Lecture notes: redesigning a helical minibinder against a BED-type domain

The target is a BED-type domain-containing protein from the rotifer Rotaria sp. Silwood1, and the site poses a mixed chemical problem. Nonpolar and aromatic residues (Trp53, Leu70, Tyr95, Leu98, Phe99) lie among positively charged ones (Lys63, Arg65, Lys67, Lys71, Lys94). A binder has to cover the first group while giving the second suitable partners. BED domains are zinc-binding folds, often found in DNA-binding proteins.

Target sequence: MDDVHMAEDNSEEEHVHVAPSTTTLTPTSSRRVRIKKRIFRTKWLLINEYSSWLQEIKHDSTKARCKACLKTFSVDCDGISAVEKHLNSNTHKKYMDLF

The starting binder is an 84-residue helical minibinder.

Starting design: SDEEEAIERFIKYLKSSSDNDNFLKIFKKIYKKAKKNGVPFKEIIKLMKLFQKLQESDEEDTEETQKLADEIFKLLMEILKEIE

Here is the predicted structure of the unmutated complex.
């Protein structure tokens, strides 16, 4: 609305809308602020390395839970790579050694 | 004892959902070993209460739930060292 001709400057009231325009518009990631985040995929539960600890959070598909570590973590940026990162964490490895 | 009754009631609670099966396995192990070796149950009760507090929190990834999970891990490691 008002950002149409100037508003860019500062920025960011409670809602960030980065419609680029151009003042310095190159970070493509800014343009993707409205892109839907990645979500948990139930097929991940079938992967052997994850099946014993990975849980879906049915009311929030941008997160996953590890029932071994008792922790919730986000998958919204990295998708399955976040799951793999958790698998390789020290706390997770130590917990899995206890079972 | 009252402590044993509370712990055994908690174990039944953990069995009621497969979501708790990893924690149940290690919690039963430490309880059985502490009982066998005569180790007081004070720290096991503390662990139980931390788990219950975590369950009462939102399931979201919050700073509070991360701290509770970290506290549970630290206490569990301390208990394992004590009862061995």
């Amino acid at each position: 609305m008002d950002d149409v001709h100037m508003a860019e400057d500062n920025s960011e009231e409670e809602h960030v809308h980065v419609a680029p325009s151009t003042t310095t518009l190159t970070p493509t990631s800014s343009r993707r602020v409205r892109i839907k985040k990645r979500i948990f995929r139930t097929k991940w539960l079938l992967i052997n390395e994850y099946s014993s600890w990975l849980q879906e959070i049915k009311h929030d598909s941008t997160k996953a839970r590890c029932k071994a570590c008792l922790k919730t973590f986000s998958v919204d940026c990295d998708g399955i790579s976040a799951v793999e990162k958790h698998l390789n964490s020290n706390t997770h490895k130590k917990y899995m050694d206890l079972f | 004892s009252d402590e044993e009754e509370a712990i055994e009631r908690f174990i039944k609670y953990l069995k009621s959902s497969s979501d708790n099966d990893n924690f149940l396995k290690i919690f039963k192990k430490i309880y059985k070993k502490a009982k066998k070796n005569g180790v007081p149950f004070k720290e096991i009760i503390k662990l139980m209460k931390l788990f219950q507090k975590l369950q009462e929190s939102d399931e979201e990834d919050t700073e509070e739930t991360q701290k509770l999970a970290d506290e549970i891990f630290k206490l569990l490691m301390e208990i394992l060292k004590e009862i061995e």

In its modelled complex, binder Phe51, Leu54 and Ile72 packed on the target's Leu70, while binder Met77 and Leu80 packed on its Leu98. Binder Asp21 and Asp70 formed salt bridges with the target's Lys67 and Lys71. Structures and outcomes alike were computed: the effect of each substitution was judged from how a structure prediction model rated the interface, and nothing was measured. Each step was compared with the baseline, the best design up to that point.

Step 1. Leucine in place of Gln55 was combined with valine in place of Leu76. In terms of binding, the pair was predicted to be a large step backward from the baseline, which stayed as it was. Binder Gln55, in helix 3, had no steady contact with the target, and binder Leu76, in helix 4, only grazed the target's Tyr95 and Leu98. With both changed, the model no longer settled on a reliable placement. Those slight contacts do not explain so large a loss, and the two effects cannot be separated.

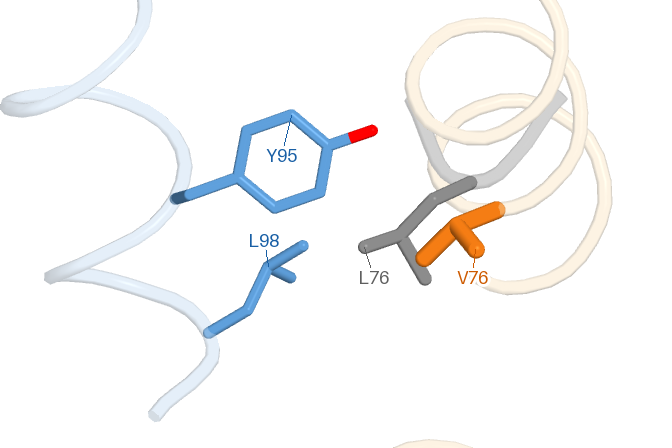
Close-up of valine in place of binder Leu76, with the old side chain gray, the new one orange, and the target's Tyr95 and Leu98 blue. The close-ups each come from a single predicted structure, whose polar contacts are dashed; the discussion ignores those that don't recur across predictions.

Step 2. Proline in place of Asp21 was combined with methionine in place of Phe73. For binding to the target, the pair was predicted to be strongly detrimental, and the baseline was kept. Asp21, in helix 2, lost its salt bridge with the target's Lys67, leaving Pro21 merely packed against that lysine. Phe73, in helix 4, had packed on the target's Thr91, Lys94 and Tyr95; Met73 packed on Tyr95 and Phe99. New hydrogen bonds from binder Asp19 and Asn20 to the target's Arg65 did not make up the difference. Proline cannot carry the charge that aspartate offered a lysine, which may be part of the cause, but the pair leaves the blame unassigned.

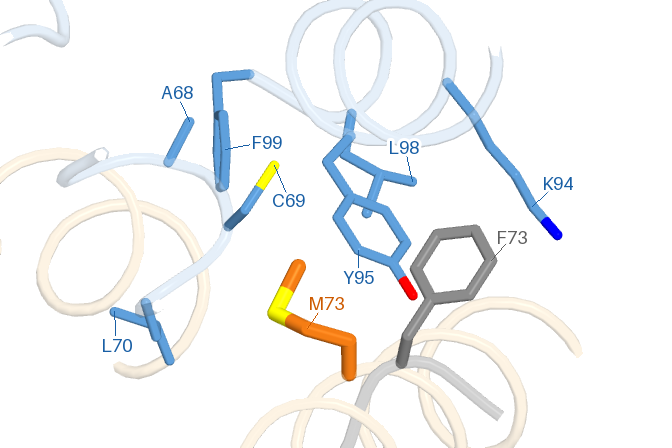
Close-up of methionine in place of binder Phe73, with the target's Ala68, Cys69, Leu70, Lys94, Tyr95, Leu98 and Phe99.

Step 3. Serine in place of Asp70 was combined with alanine in place of Met77, both in helix 4. The binder with this pair was expected to bind the target far less avidly than the baseline, which did not change. Asp70 had formed a salt bridge with the target's Lys71, and Met77 had packed on its Leu98. The variant had no dependable modelled pose in which to look for replacements. Losing a charge and a large nonpolar side chain together plausibly hurt, though their shares are unknown.

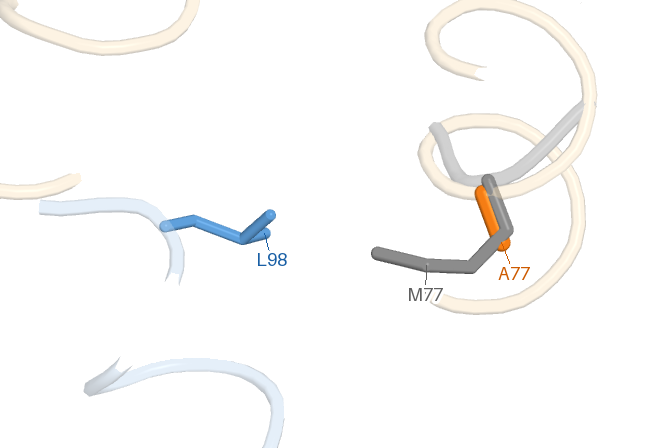
Close-up of alanine in place of binder Met77, laid onto the earlier design's pose, with the target's Leu98.

Step 4. Isoleucine took the place of Phe73. The predicted verdict on this variant was a badly impaired binder, so phenylalanine stayed. Phe73 had packed on the target's Thr91, Lys94 and Tyr95, whereas Ile73 kept only Tyr95. With a single substitution, the loss can be assigned to this position. A likely reason is that isoleucine has no aromatic ring to lay against this part of the target.

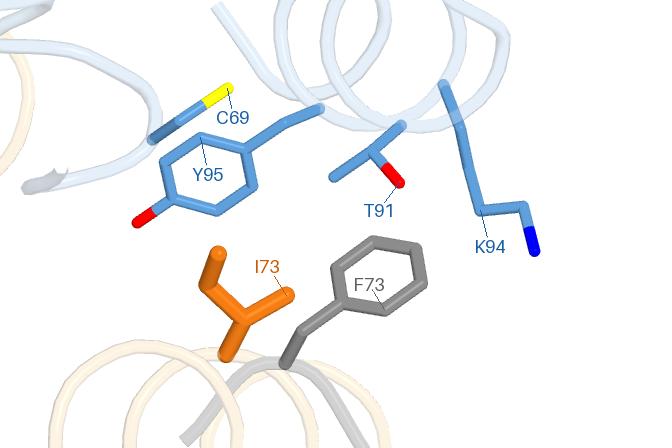
Close-up of isoleucine in place of binder Phe73, with the target's Cys69, Thr91, Lys94 and Tyr95.

Step 5. Glutamine in place of Asp21 was combined with leucine in place of Asn22, neighbors in helix 2. In terms of binding, the pair was predicted to be a step backward from the baseline, and neither was carried forward. Gln21 had no steady contact with the target, so the salt bridge with its Lys67 was gone. Leu22 kept Asn22's packing on the target's Lys67, Ala68 and Phe99 and added Trp53. The uncharged glutamine may have been the costly half, but this step alone could not show it.

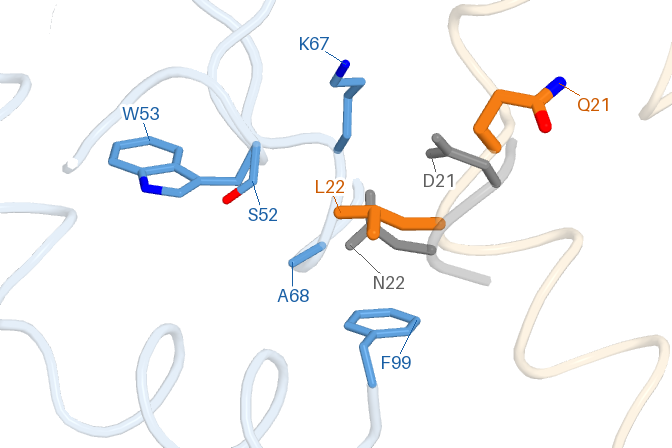
Close-up of leucine in place of binder Asn22 and glutamine in place of binder Asp21, with the target's Ser52, Trp53, Lys67, Ala68 and Phe99.

Step 6. Leucine took the place of Asn22, this time with Asp21 left alone. For binding to the target, the substitution was predicted to be beneficial, and the leucine variant became the new baseline. Leu22 again packed on the target's Trp53 as well as on Lys67, Ala68 and Phe99, and the side chain of binder Lys25 gained a hydrogen bond to the backbone of Phe99. A nonpolar side chain probably suits the neighborhood of Trp53 and Phe99 better than a polar one. Comparison with step 5 also isolates the glutamine: beside Leu22, Gln21 was predicted to be worse than Asp21.

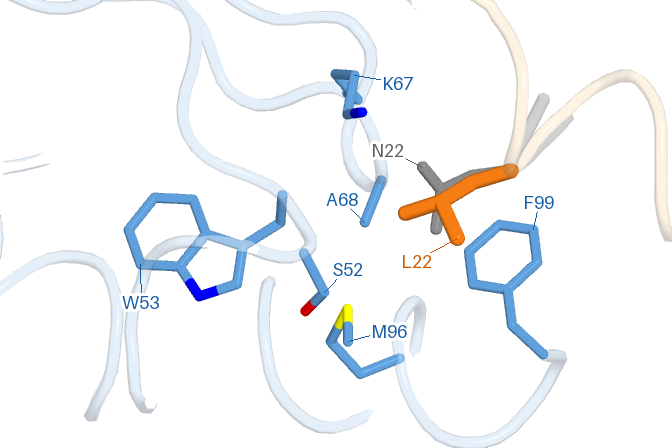
Close-up of leucine in place of binder Asn22, with the target's Ser52, Trp53, Lys67, Ala68, Met96 and Phe99.

Step 7. Tryptophan took the place of Asp70. The binder with this substitution was expected to bind the target far less avidly than the baseline, so aspartate was retained. Asp70 had formed a salt bridge with the target's Lys71; with Trp70, the model found no pose it could trust. Tryptophan is bulky and uncharged, so it probably cannot replace an acid facing a lysine.

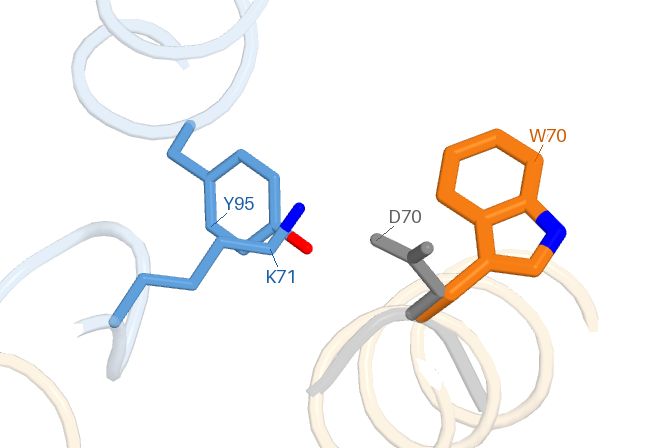
Close-up of tryptophan in place of binder Asp70, laid onto the earlier design's pose, with the target's Lys71 and Tyr95.

Step 8. Isoleucine took the place of Glu60, in the loop before helix 4. The predicted verdict was an impaired binder, and the baseline stood. Glu60 had only brushed the target's Thr72, while Ile60 packed on both Ile57 and Thr72. The contacts therefore increased while the prediction worsened, and they do not explain the result.

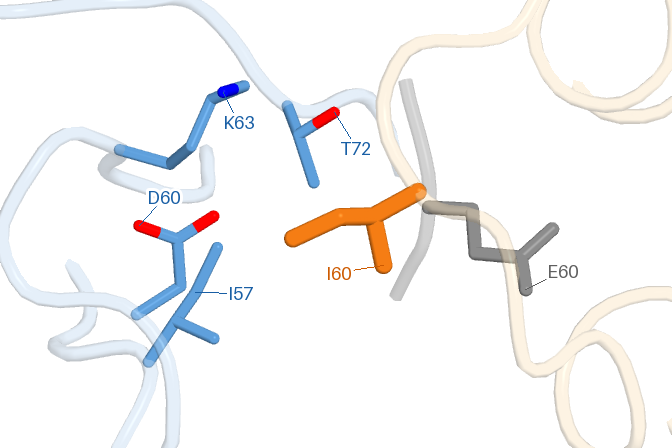
Close-up of isoleucine in place of binder Glu60, with the target's Ile57, Asp60, Lys63 and Thr72.

Step 9. Asparagine in place of Asp19 was combined with histidine in place of Phe73. In terms of binding, the pair was predicted to be an improvement over the baseline, and both substitutions were carried forward. Asn19, in a loop, kept its packing on the target's Gln55 but lost the hydrogen bond there, while binder Glu59 gained one to the same residue. Phe73 had packed on the target's Lys94, Tyr95 and Leu98. His73 packed instead on Cys69, Leu70 and Tyr95, and its side chain made a hydrogen bond to the backbone of Ala68. Histidine is both aromatic and polar, which may be why it could pack and hydrogen-bond at once, but the pair does not prove which change helped.

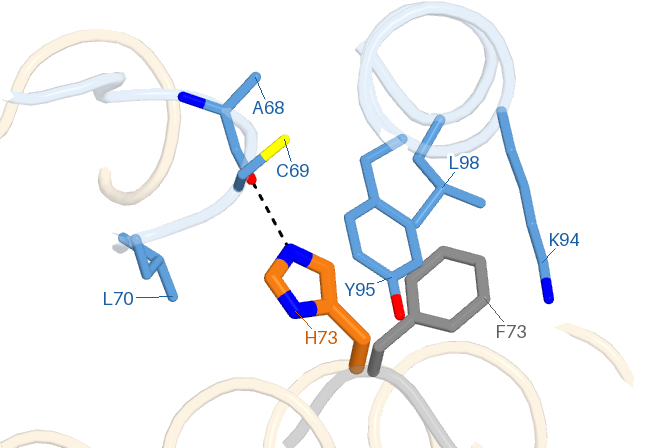
Close-up of histidine in place of binder Phe73, with the target's Ala68, Cys69, Leu70, Lys94, Tyr95 and Leu98.

Step 10. Histidine took the place of Gln66, in helix 4. For binding to the target, the substitution was predicted to be roughly neutral, and glutamine stayed. His66 kept the packing on the target's Lys71 and added a side-chain hydrogen bond to the backbone of Thr72, while binder Asp70 gained one to Tyr95. The extra polar contacts brought no clear predicted gain.

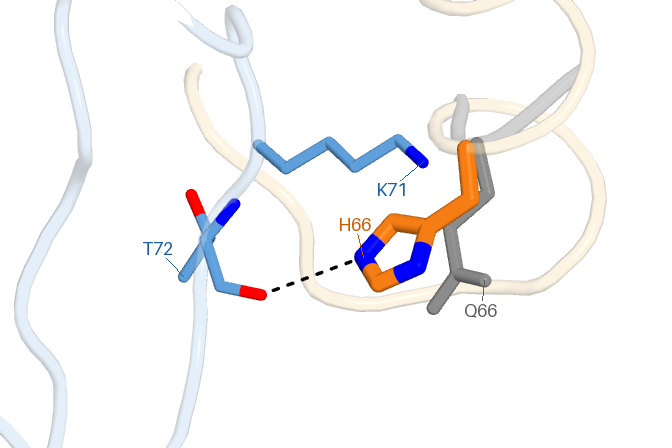
Close-up of histidine in place of binder Gln66, with the target's Lys71 and Thr72.

Step 11. Proline in place of Asp21 was combined with histidine in place of Gln55. The binder with this pair was expected to bind the target far less avidly than the baseline, which was unchanged. Pro21 scarcely met the target's Lys67, and the salt bridge was lost. His55 only skimmed the target's Arg65, where Gln55 had made no steady contact. Binder Asn19 and Glu59 also lost contacts with the target's Gln55, Ile57 and Thr72. Loss of the acid is again a plausible contributor, but the histidine cannot be cleared.

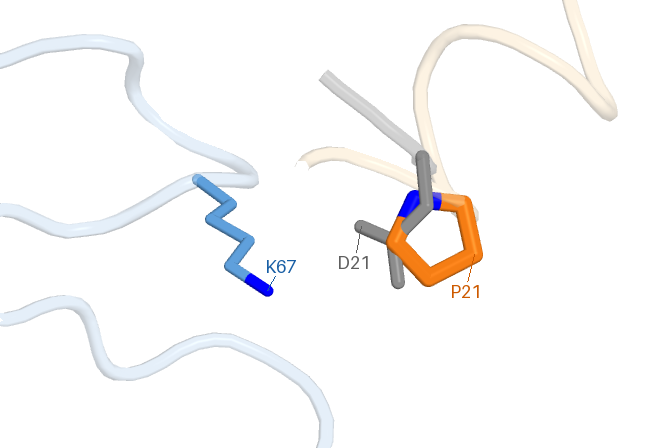
Close-up of proline in place of binder Asp21, with the target's Lys67.

Step 12. Tyrosine in place of Gln55 was combined with methionine in place of Gln66. The predicted verdict was a severely impaired binder, and both glutamines were kept. Gln55 had no steady contact to lose, while Gln66 had packed on the target's Lys71. The variant gave no reliable placement, so its contacts cannot explain the result or divide the blame.

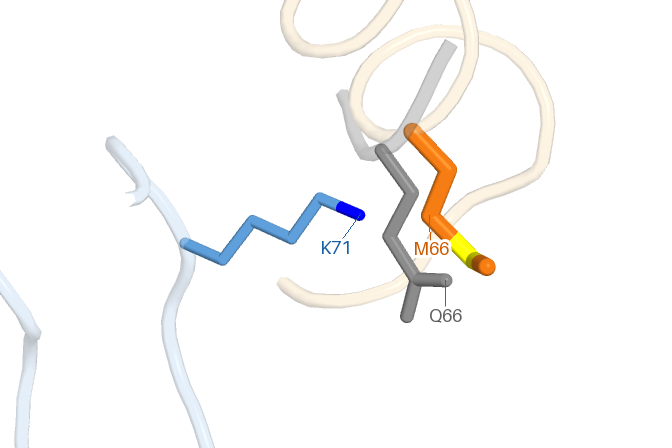
Close-up of methionine in place of binder Gln66, laid onto the earlier design's pose, with the target's Lys71.

Step 13. Glutamate took the place of Asp61, in the loop before helix 4. In terms of binding, this was predicted to be neither a clear gain nor a clear loss relative to the baseline, which kept its aspartate. Asp61 had packed on the target's Thr72; Glu61 also reached Phe73 and made a hydrogen bond to Ser74. The two side chains share a charge and differ little in size, which may be why the prediction hardly moved.

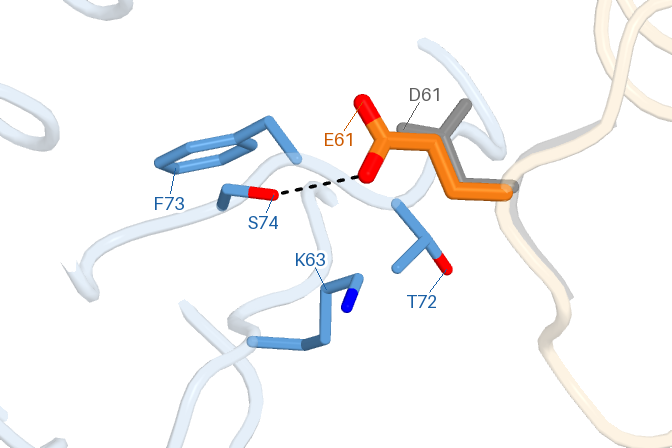
Close-up of glutamate in place of binder Asp61, with the target's Lys63, Thr72, Phe73 and Ser74.

Step 14. Leucine took the place of Ile72, in helix 4. For binding to the target, the substitution was predicted to be detrimental, and isoleucine was retained. Ile72 had packed on the target's Leu70, while Leu72 made only passing contact with Leu70 and Tyr95. The whole pose shifted, and binder Leu22 lost its packing on the target's Trp53. Leucine is just as nonpolar, so the difference probably lies in side-chain shape.

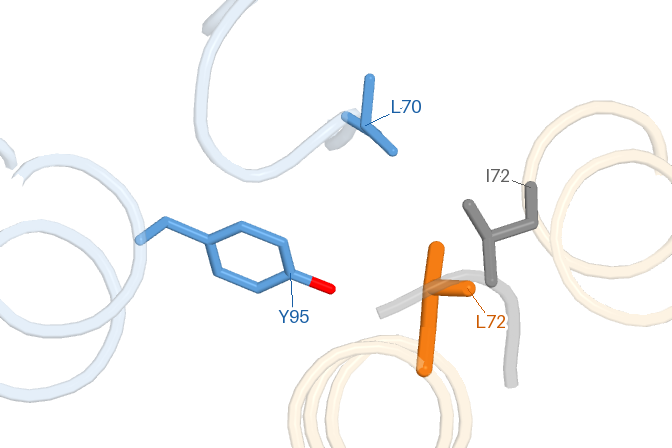
Close-up of leucine in place of binder Ile72, with the target's Leu70 and Tyr95.

Step 15. Aspartate in place of Asn19 was combined with glutamate in place of Asp61. The binder with this pair was expected to bind the target about as avidly as the baseline, which was left alone. Asp19 kept the packing on the target's Gln55, and Glu61 again reached Phe73 and Ser74. Binder Asp58 gained a salt bridge with Arg65, while binder Glu59 lost its contacts with Gln55 and Arg65. Since Glu61 alone had also looked neutral, aspartate and asparagine appear nearly interchangeable at position 19. That makes His73 the likelier source of the gain in step 9, though not a proven one.

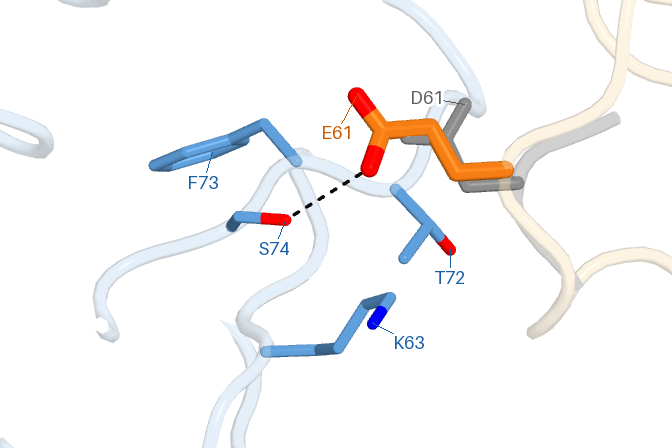
Close-up of glutamate in place of binder Asp61, in the variant that also has aspartate in place of Asn19, with the target's Lys63, Thr72, Phe73 and Ser74.

Step 16. Serine in place of Asn19 was combined with methionine in place of Phe23. The predicted verdict was a severely impaired binder, and neither was kept. Ser19 made only faint contact with the target's Gln55, Arg65 and Lys67, where Asn19 had packed on Gln55. Met23, in helix 2, packed on Leu70, which Phe23 had barely met. Serine's smaller size may have weakened the first contact, but the pair does not show which change did the harm.

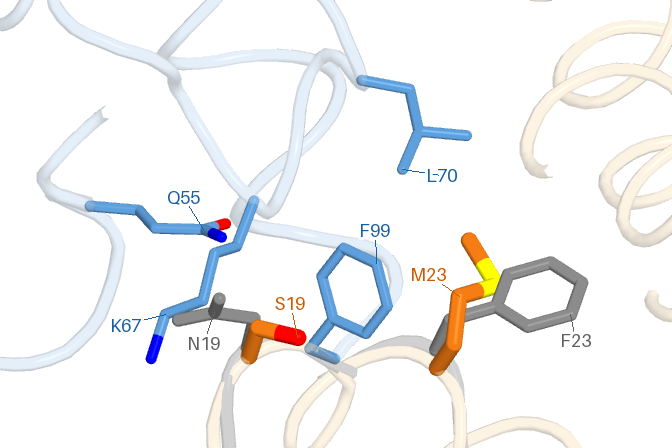
Close-up of serine in place of binder Asn19 and methionine in place of binder Phe23, with the target's Gln55, Lys67, Leu70 and Phe99.

Step 17. Aspartate took the place of Glu59, in the loop before helix 4. In terms of binding, the substitution was predicted to leave the design about level with the baseline, which kept glutamate. Asp59 gave up the hydrogen bond to the target's Gln55 but formed a salt bridge with Arg65. It kept the packing on Ile57 and the backbone hydrogen bond to Thr72. One polar contact seems to have been traded for another.

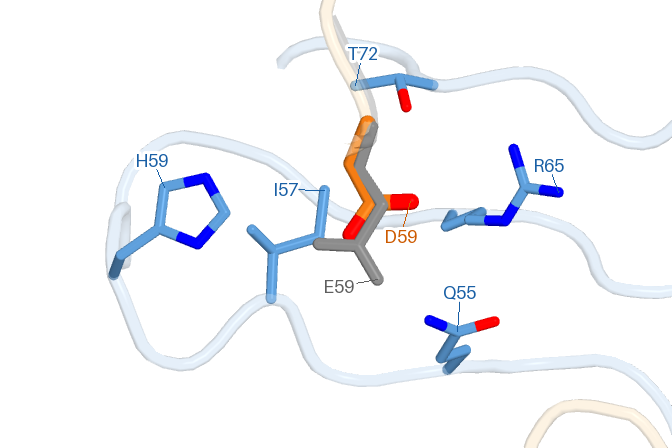
Close-up of aspartate in place of binder Glu59, with the target's Gln55, Ile57, His59, Arg65 and Thr72.

Step 18. Leucine took the place of Glu59. For binding to the target, this too was predicted to be about neutral, and glutamate remained. Leu59 lost the hydrogen bond to the target's Gln55 but kept the packing on Ile57 and Arg65 and the backbone hydrogen bond to Thr72. The side chain's charge therefore appears dispensable here.

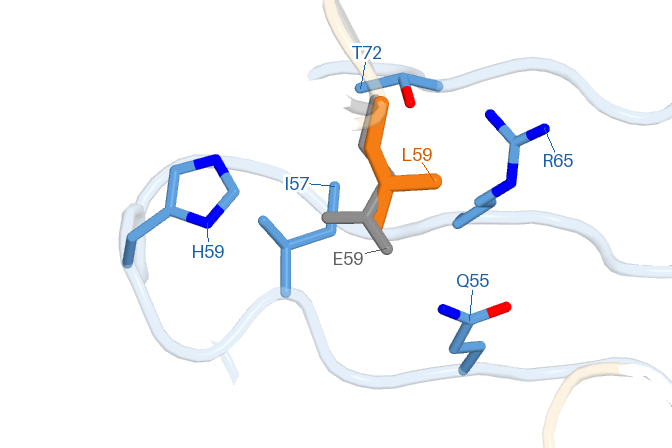
Close-up of leucine in place of binder Glu59, with the target's Gln55, Ile57, His59, Arg65 and Thr72.

Step 19. Leucine took the place of Met77, in helix 4. The binder with this substitution was expected to bind the target about as avidly as the baseline, so methionine stayed. Leu77 kept the packing on the target's Leu98 and lost that on Lys94. Both side chains are nonpolar and similar in size, which probably accounts for the small effect.

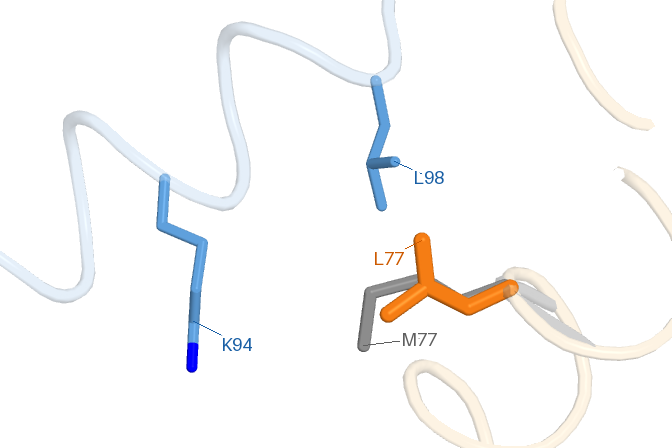
Close-up of leucine in place of binder Met77, with the target's Lys94 and Leu98.

The best design overall was therefore the one from step 9, with asparagine at 19, leucine at 22 and histidine at 73. It was predicted to be far better than the starting design, with a confidently modelled interface.

Final design: SDEEEAIERFIKYLKSSSNNDLFLKIFKKIYKKAKKNGVPFKEIIKLMKLFQKLQESDEEDTEETQKLADEIHKLLMEILKEIE

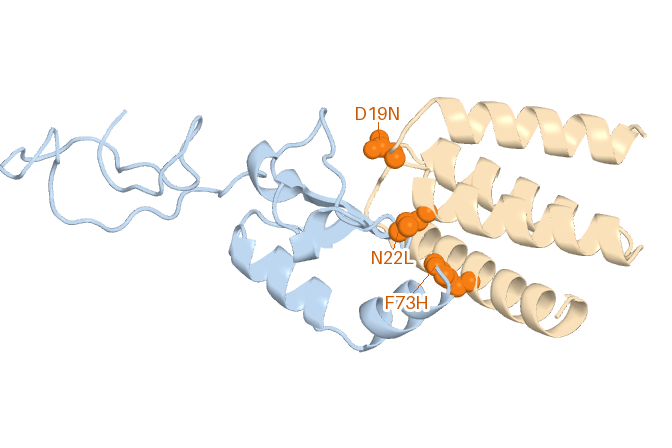
The whole final complex, with the target pale blue, the binder pale orange, and the side chains that differ from the start shown as orange spheres.

What this target wants from a binder is, on these predictions, nonpolar packing framed by well-placed acids. They favor aspartate at binder position 21, facing the target's Lys67, and at 70, facing Lys71. Glutamine at 21 and tryptophan at 70 each looked harmful in their own right. Leucine is favored at 22, against Trp53 and Phe99, and isoleucine over leucine at 72, against Leu70. Position 73 favors an aromatic side chain: isoleucine failed alone and methionine failed in a pair, while histidine, which can also hydrogen-bond, came with the gain in step 9. Position 77 accepts methionine or leucine against Leu98; alanine was tried only alongside the loss of Asp70.

Other positions look more forgiving. Position 59 tolerated glutamate, aspartate or leucine, position 61 either acid, position 66 glutamine or histidine, and position 19 asparagine or aspartate. The predictions advise against isoleucine at 60, even though it added contacts. They also urge caution at 55, where every change accompanied a large loss, but always with a second substitution. Binder Ile26, Phe51 and Leu54 pack on the target's Phe99 and Leu70 in the final model, but they were never varied, so their importance remains an inference. Added contacts alone were a poor guide to the predicted outcome.